# Nanobody substitutions against a chagasin-domain protein from Clostridium felsineum

A tryptophan on a beta strand was the landmark of this site on the proteinase inhibitor I42 chagasin domain-containing protein of Clostridium felsineum. Phenylalanine, leucine and isoleucine side chains lay near it, bordered by two glutamates and a lysine. All structures and outcomes below were predicted by computation, and none was measured in an assay.

Target sequence: MNSKDYGILLITTGINKIKLGEEVWIILDGNPSTGYNWKLDFEDSGIYRVQESFFLPSRTESVGTKGKAIWILKATDKGETVVSLNYARSFDKKPIKNVAYSIVVE

Starting nanobody: QVQLQESGGGLVQPGGSLRLSCAASGFTFSDYVMRWYRQAPGEEREFVAFINQNGDSTNYADSVKGRFTISRDNGKNTLYLQMNSLKPEDTAVYFCVAIDSNVLQSWGQGTQVTVSS

Predicted complex (target, then binder):
Amino acid sequence: MNSKDYGILLITTGINKIKLGEEVWIILDGNPSTGYNWKLDFEDSGIYRVQESFFLPSRTESVGTKGKAIWILKATDKGETVVSLNYARSFDKKPIKNVAYSIVVE
Amino acid sequence: QVQLQESGGGLVQPGGSLRLSCAASGFTFSDYVMRWYRQAPGEEREFVAFINQNGDSTNYADSVKGRFTISRDNGKNTLYLQMNSLKPEDTAVYFCVAIDSNVLQSWGQGTQVTVSS
């Protein structure tokens, strides 16, 4: 493994088994110039926390503000939970996309 | 391409201070979010601090909040970590990490910080 790995990337197609104290990554395509942003639903208490979230614009720079929305989570207690994210406008209650990640912290 | 070089580590007494620097080259520094990590012998690497591209958003591990300050100078392509009120538990190799637009992490070689009486 070299210095350019993502770390542990969460998948939507199964249960993500992670160790207590581990960092895990969520990476989602987004385009904030359209007014839509990914928002993590209110996090479940005690099992994980969001260390940070940020947006990285595409290196191609010529295509508005398309890029990657990233969340880095830390497993803070053992248990099972679901991390849900919605793609919506800041002032709009109707998301146009939704993803969910099943997590087991052991 | 991405080159990160940490400096400023050393031996310090408990309660002392150190300032770490991370010199960056081979990329457009201001496009990157930056993190500090540390790793003590026999331990997993541990997140320390985060700073976004323009420096207006930061975050810290609970263990260092109030004692450590991350900053950057985009004009000098340099990331900093000011470490105050150092404790023996802060003893570790400290790494700066750049996260590129492809969401790949590039790591420096690390600088040793030892807090011992």
């Amino acid at each position: 493994m070299n210095s350019k790995d993502y770390g542990i990337l969460l998948i939507t197609t199964g249960i993500n088994k992670i160790k207590l104290g581990e960092e895990v990554w969520i990476i989602l395509d987004g385009n904030p110039s359209t007014g839509y942003n990914w928002k993590l639903d209110f996090e479940d208490s005690g099992i994980y926390r969001v260390q940070e979230s940020f947006f990285l614009p595409s290196r191609t720079e010529s295509v508005g503000t398309k890029g990657k929305a990233i969340w880095i989570l830390k497993a803070t207690d053992k248990g099972e939970t679901v991390v849900s994210l919605n793609y919506a406008r800041s002032f709009d209650k109707k998301p146009i996309k939704n993803v969910a990640y099943s997590i087991v912290v052991e | 391409q991405v080159q990160l070089q940490e400096s400023g580590g050393g031996l310090v007494q408990p309660g002392g201070s150190l300032r770490l620097s991370c010199a960056a080259s081979g990329f457009t520094f201001s496009d990157y979010v930056m993190r500090w990590y540390r790793q003590a012998p026999g331990e997993e690497r541990e997140f320390v601090a985060f700073i976004n591209q323009n420096g207006d958003s930061t975050n810290y591990a609970d263990s260092v909040k109030g004692r450590f300050t991350i900053s950057r100078d985009n004009g000098k392509n340099t990331l900093y970590l000011q470490m105050n009120s150092l404790k023996p538990e802060d003893t570790a190799v400290y790494f700066c990490v750049a996260i590129d637009s492809n969401v790949l992490q590039s790591w420096g070689q690390g600088t040793q910080v030892t807090v011992s009486s």

Numbering is sequential along each chain and follows no antibody scheme. In the starting model, binder V33, I99, V103 and Q105 covered the nonpolar surface around target W25 and F54, while binder R35 formed salt bridges with target E23 and E52. Each variant was compared with the parent sequence, meaning the best design up to that point. All substitutions were in the binder.

## F50N+Q53Y

The CDR2 pair F50N+Q53Y was computed to be favorable and became the parent sequence. Binder F50 had packed against target E52 and F54, whereas the smaller N50 kept no steady contact. Binder Q53 had hydrogen-bonded to the backbone of target F55; Y53 instead bonded to the P57 backbone and lay against P57 and R59.

The nanobody shifted, gaining a salt bridge from its D31 to target R59, and binder R35 and Y37 lost their bonds to target E23. The gain may have come from the new loop contacts or from removing a ring beside a carboxylate.

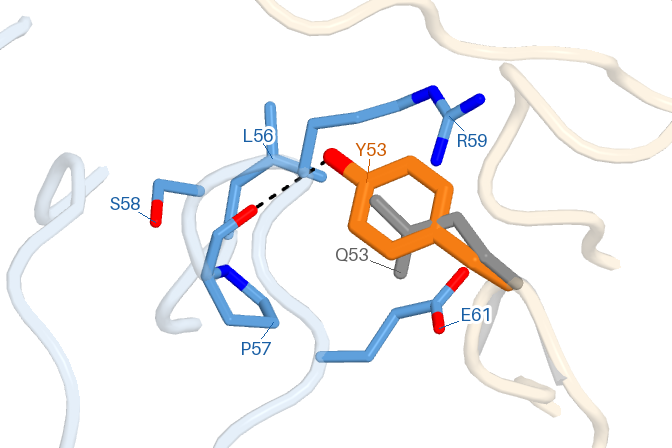
Q53Y near target P57 and R59, with the designs superposed, the old side chain in gray, the new one in orange and target residues in blue. Throughout, dashed lines are the polar contacts of just the one model drawn; a bond that most other predictions lack is treated as absent in the text.

## N54R+D56Y+V103D

N54R+D56Y+V103D was computed to be strongly unfavorable, and no reliable binding pose emerged. Binder N54 and D56 in CDR2 had made no persistent contacts, but V103 in CDR3 had nestled among target W25, I27, L56, K68 and I70. The cost of burying a carboxylate there was a plausible cause, although the CDR2 changes could have contributed.

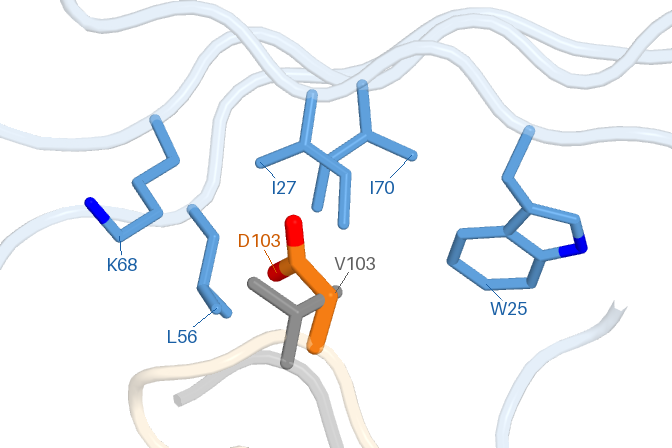
V103D among target W25, I27, L56, K68 and I70, with the designs superposed.

## S101G+S106W

The CDR3 substitutions S101G+S106W were also computed to be strongly unfavorable, leaving the complex undefined. Binder S101 had only grazed target L56 and K68, and S106 had brushed target S3 and K4. Such faint contacts did not explain the result; glycine may have loosened the loop, or tryptophan crowded the target's N-terminus.

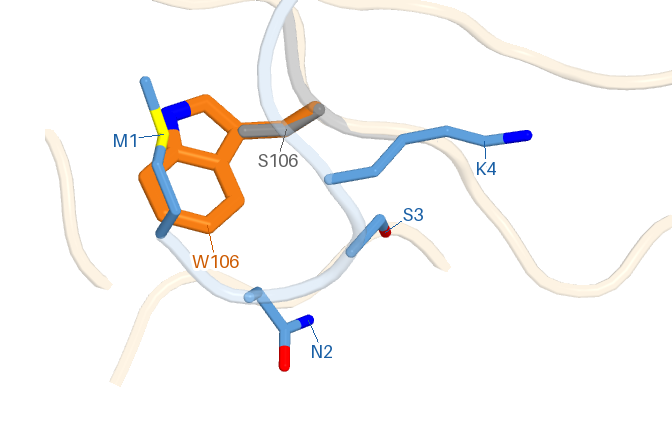
S106W beside target M1, N2, S3 and K4, with the designs superposed.

## D31P+R35G+Y53L

For D31P+R35G+Y53L, the computed effect was strongly unfavorable, with no dependable pose. The variant removed two salt bridges, from binder D31 to target R59 and from binder R35 to target E52, along with the hydroxyl available to bond to target P57. Proline and glycine could also have disturbed CDR1, so no single cause was identifiable.

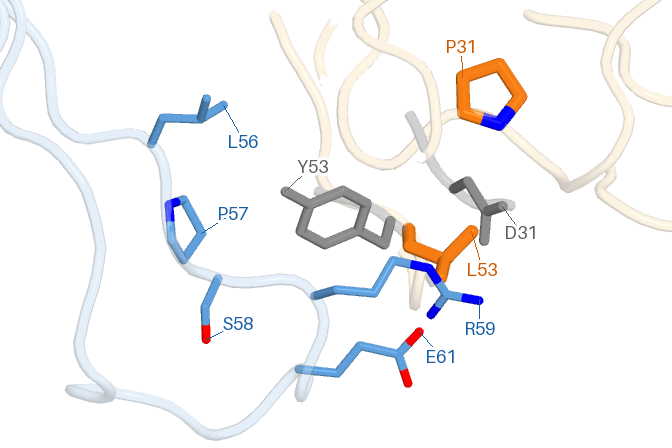
Y53L and D31P near target P57, R59 and E61, with the designs superposed.

## R35K+N59Q+L104K

R35K+N59Q+L104K was computed to be favorable and was carried forward. In CDR1, K35 preserved the arginine's salt bridge to target E52 and packed on both E52 and F54. In CDR2, N59 had lacked a steady partner, but the longer Q59 rested on target E52 and hydrogen-bonded to the backbone and side chain of target S53. In CDR3, K104 gave up the leucine's contact with target Y6 and only skimmed D5.

The pose moved again, restoring contacts from binder V33 to target F54 and from binder Y37 to target E23. The richer polar network along the target strand probably outweighed the losses, though the three effects were not separated.

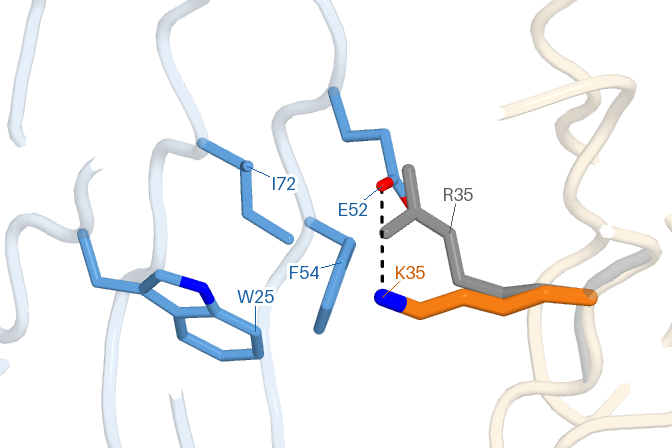
R35K beside target E52 and F54, with the designs superposed.

## K35S+I99Y

The combination K35S+I99Y was computed to be unfavorable. Binder S35 hydrogen-bonded to target E52 but lost the salt bridge and the packing on F54. In CDR3, Y99 kept the isoleucine's contacts with target W25, F54 and L56, reached I72 and also bonded to E52. Binder Y37 meanwhile let go of target E23. Two neutral hydroxyls apparently did not make up for the charge pair.

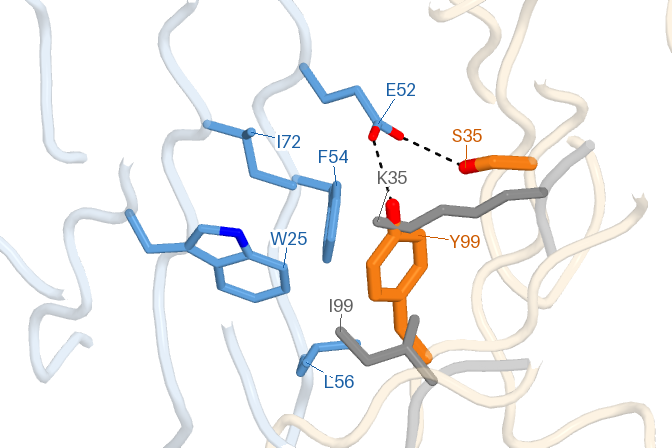
I99Y and K35S near target W25, E52, F54 and I72.

## K35S+V103Q

When K35S was paired with V103Q, the result was computed to be strongly unfavorable and no pose could be trusted. Besides losing the salt bridge to target E52, this variant put an amide where valine had contacted target Y6, W25, I27, K68 and I70. Because K35S had been compatible with a defined complex alongside I99Y, the glutamine was a likely contributor.

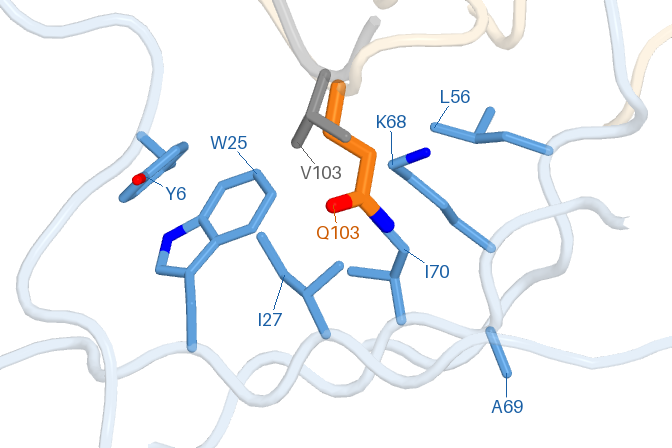
V103Q among target Y6, W25, I27, K68 and I70, with the designs superposed.

## Q59E+I99R

Q59E+I99R was computed to be strongly unfavorable and yielded no credible complex. Glutamate lacked the donor group of binder Q59, which had bonded to target S53, and would have brought a negative charge close to target E52. Arginine would have placed a charge where binder I99 covered target W25, F54 and L56. Either mismatch could have sufficed.

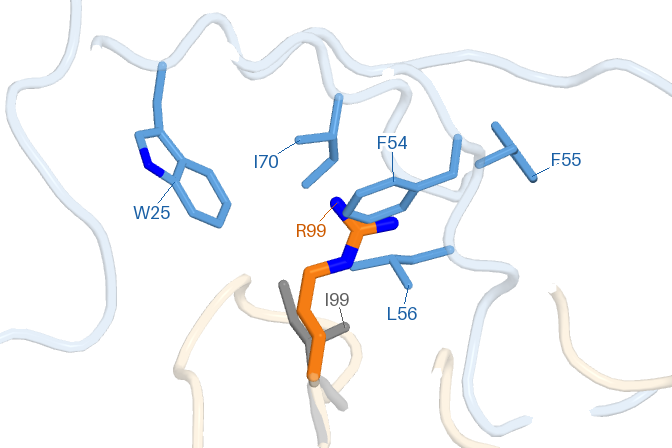
I99R near target W25, F54 and L56, with the designs superposed.

## I99Q+S101Y+Q105R

Three CDR3 changes, I99Q+S101Y+Q105R, were together computed to be unfavorable. Binder Q99 touched the same target residues as isoleucine, and Y101 replaced the serine's glancing contacts with packing on target R59. Binder R105 stayed on target W25, bonded to the D5 backbone and formed a salt bridge with E23, from which binder Y37 disengaged. The new salt bridge may therefore have merely displaced an existing interaction, while the amide at position 99 probably suited its nonpolar surroundings less well.

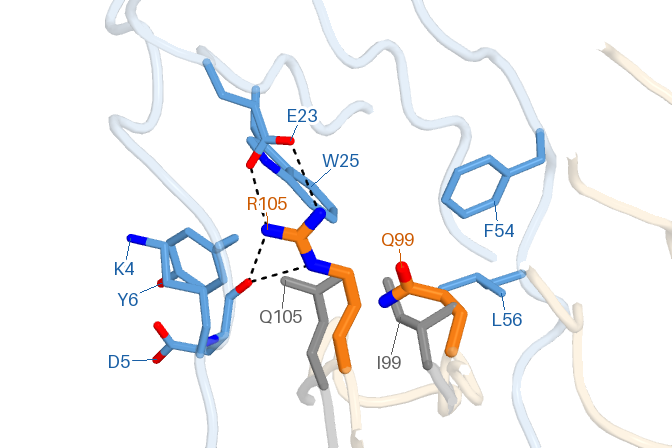
Q105R and I99Q near target D5, E23, W25, F54 and L56.

## V33I+V103Y

Enlarging two valines through V33I+V103Y was computed to be strongly unfavorable. In CDR1, I33 still packed on target F54 and L56. Binder Y103 lay against target I27, L56 and I70 but lost the valine's contacts with Y6, W25 and K68, and binder I99 came off target L56. The ring seemed too large for the space, although extra bulk at position 33 may have added to the disruption.

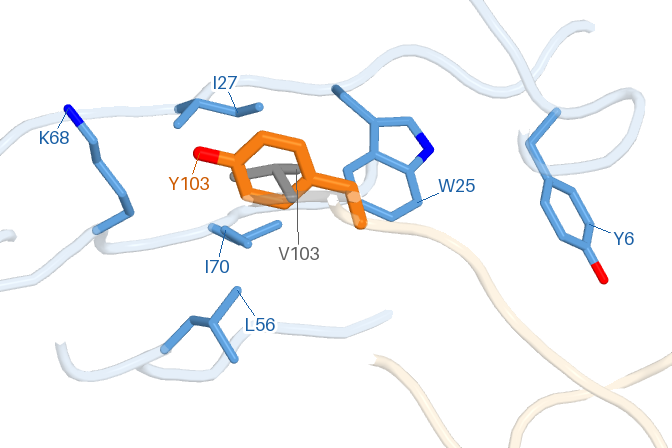
V103Y among target Y6, W25, I27, L56, K68 and I70.

## I99L+N102Y

I99L+N102Y was computed to be essentially neutral, so the parent sequence was kept. Binder L99 reproduced the isoleucine's contacts with target W25, F54 and L56, and Y102 just reached target T60 where asparagine had no steady partner. Although binder V33 and K35 lost their packing on target F54, position 99 appeared to tolerate another aliphatic side chain of equal size.

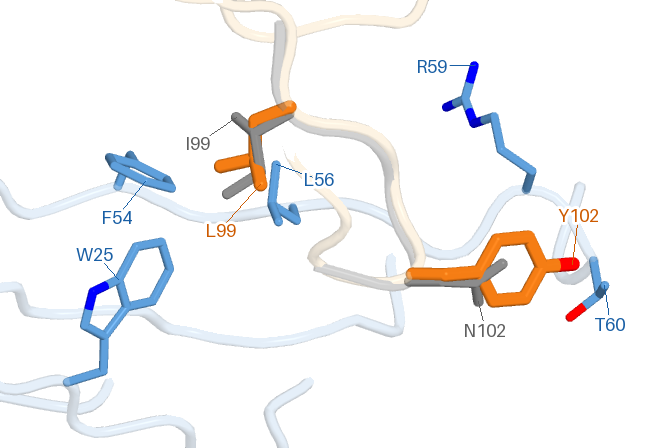
I99L and N102Y near target W25, F54, L56 and T60.

## V33I+V103H

With V33I+V103H, the computed outcome was strongly unfavorable and the docking was unresolved. Histidine introduced a polar ring where valine had fitted against target Y6, W25 and I27, which plausibly mismatched both shape and chemistry. Since V33I, over target F54 and L56, also accompanied V103Y, its share in either loss remained unknown.

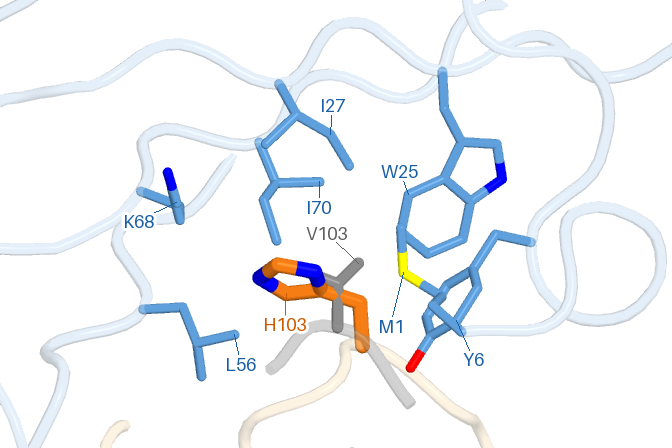
V103H among target Y6, W25, I27, K68 and I70.

## V33T+N50T+K104R

V33T+N50T+K104R was computed to be unfavorable. Binder T33 retained target F54 but lost L56. Binder N50 had by this stage formed a hydrogen bond to target E52, which T50 kept while adding some packing, and R104 lost the lysine's faint contact with target D5. Nearby, hydrogen bonds from binder Y37 to target E52 and from binder Q59 to the target S53 side chain disappeared. Thinner nonpolar coverage and a disturbed polar network were both possible explanations.

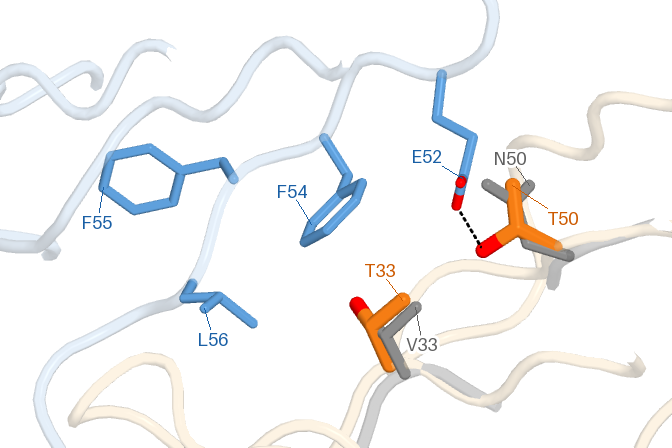
V33T and N50T near target E52, F54 and L56.

## K35L+N50D

The pair K35L+N50D was computed to be strongly unfavorable, without a reliable pose. Both original binder residues had engaged target E52, one by a salt bridge and the other by a hydrogen bond. Removing the positive charge while adding a negative one probably made this region repel the glutamate.

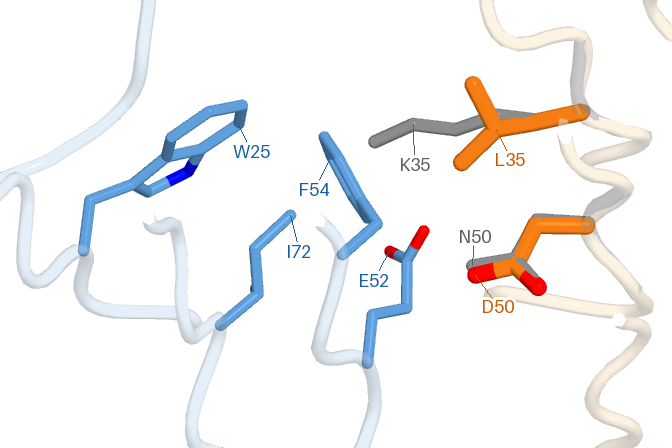
K35L and N50D near target E52 and F54, with the designs superposed.

## K35N+V103K

A strongly unfavorable effect was computed for K35N+V103K, and the nanobody had no well-defined placement. Asparagine could not replace the charge pair with target E52. Lysine at binder position 103 would have carried a charge onto the surface formed by target W25, I27 and I70, close to the like-charged K68.

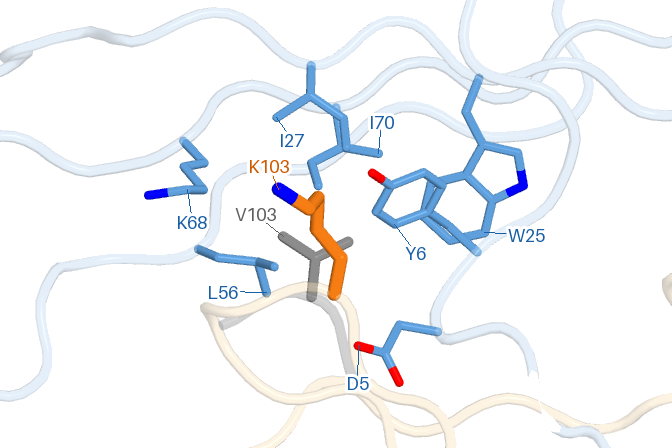
V103K among target W25, I27, K68 and I70, with the designs superposed.

## N50L+I99Y

N50L+I99Y was computed to be strongly unfavorable, although a complex still formed in the model. Binder L50 packed on target F54 in place of the asparagine's hydrogen bond to E52, and Y99 contacted only the target residues that isoleucine already had. Binder K35 lost its packing on target E52 and, as in the earlier I99Y variant, binder Y37 lost target E23. That recurrence suggested that the larger ring disturbed the neighboring polar contacts.

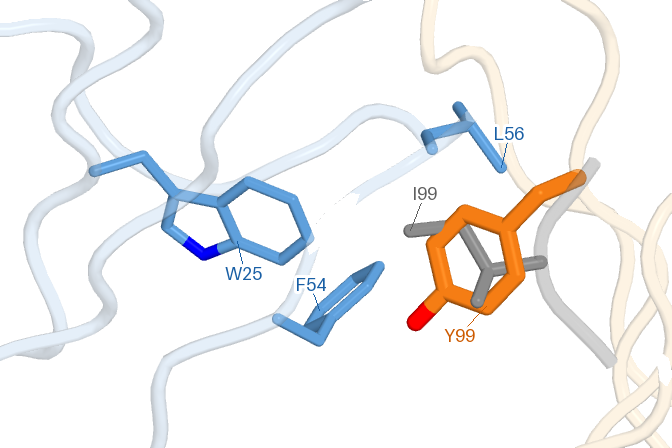
I99Y against target W25, F54 and L56.

## Y53Q+D100N

Y53Q+D100N was computed to be favorable and became the parent sequence. Binder Y53, which by then only packed on target P57, reverted to glutamine and recovered the hydrogen bond to the F55 backbone. In CDR3, N100 grazed target L56 just as aspartate had. The restored bond or the removal of a charge near a nonpolar surface could have accounted for the gain. The reversion also suggested that tyrosine was dispensable in this background.

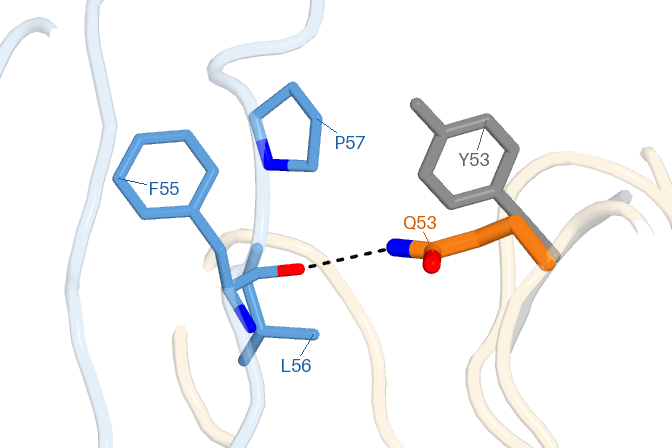
Y53Q beside target F55, L56 and P57.

## S101Y+S106N

The substitutions S101Y+S106N were computed to be favorable and were retained. Binder S101 had merely skirted target residues 56 to 59, whereas Y101 packed on P57, S58, G67 and K68 and hydrogen-bonded to K68 through its own backbone. Binder N106 lost the serine's slight contacts with target N2 and S3, and binder V103 no longer packed on target I27 or I70.

The broad tyrosine contact was the likelier source of the gain. S101Y had earlier appeared in an unfavorable variant, where it packed only on target R59, so any benefit probably depended on the surrounding sequence.

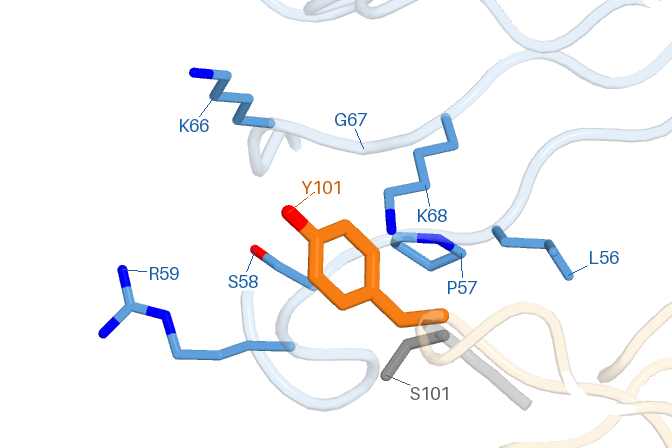
S101Y near target P57, S58, G67 and K68.

## The resulting design

The best design overall was the S101Y+S106N variant, which differed from the starting nanobody by R35K+F50N+N59Q+D100N+S101Y+L104K+S106N. It was computed to be far more favorable than the start, and its interface was predicted with confidence.

Final nanobody: QVQLQESGGGLVQPGGSLRLSCAASGFTFSDYVMKWYRQAPGEEREFVANINQNGDSTQYADSVKGRFTISRDNGKNTLYLQMNSLKPEDTAVYFCVAINYNVKQNWGQGTQVTVSS

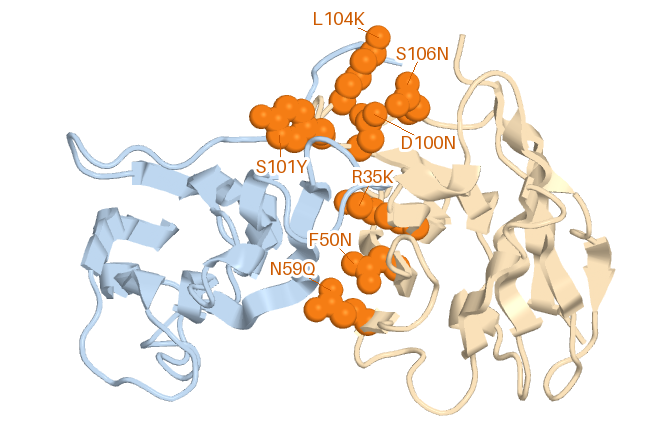
The whole final complex, with the target in pale blue, the binder in pale orange and side chains that differ from the start as orange spheres.

## What the predictions favored at this site

The predictions favored compact aliphatic side chains over target W25, F54 and L56: valine at binder position 33, isoleucine or leucine at 99, and valine at 103. Every variant with a charged, polar or aromatic residue at 99 or 103 was computed to be unfavorable, strongly so at 103, although each carried other substitutions.

Around target E52, the models favored a positive charge at binder position 35 and neutral hydrogen-bonding side chains at 37, 50 and 59. In the final design, binder K35 formed the salt bridge and N50 added a hydrogen bond, framework Y37 bonded to target E23, Q51 and E52, and Q59 bonded to target S53. Removing the charge at 35 or placing an acid at 50 or 59 appeared only in unfavorable variants and is best avoided on this evidence.

At the rim, the preferred design used binder Q53 and Q105 to hydrogen-bond to the backbone of target F55 and D5, respectively. The one added aromatic residue it kept was binder Y101, spread across the target loops from P57 to K68.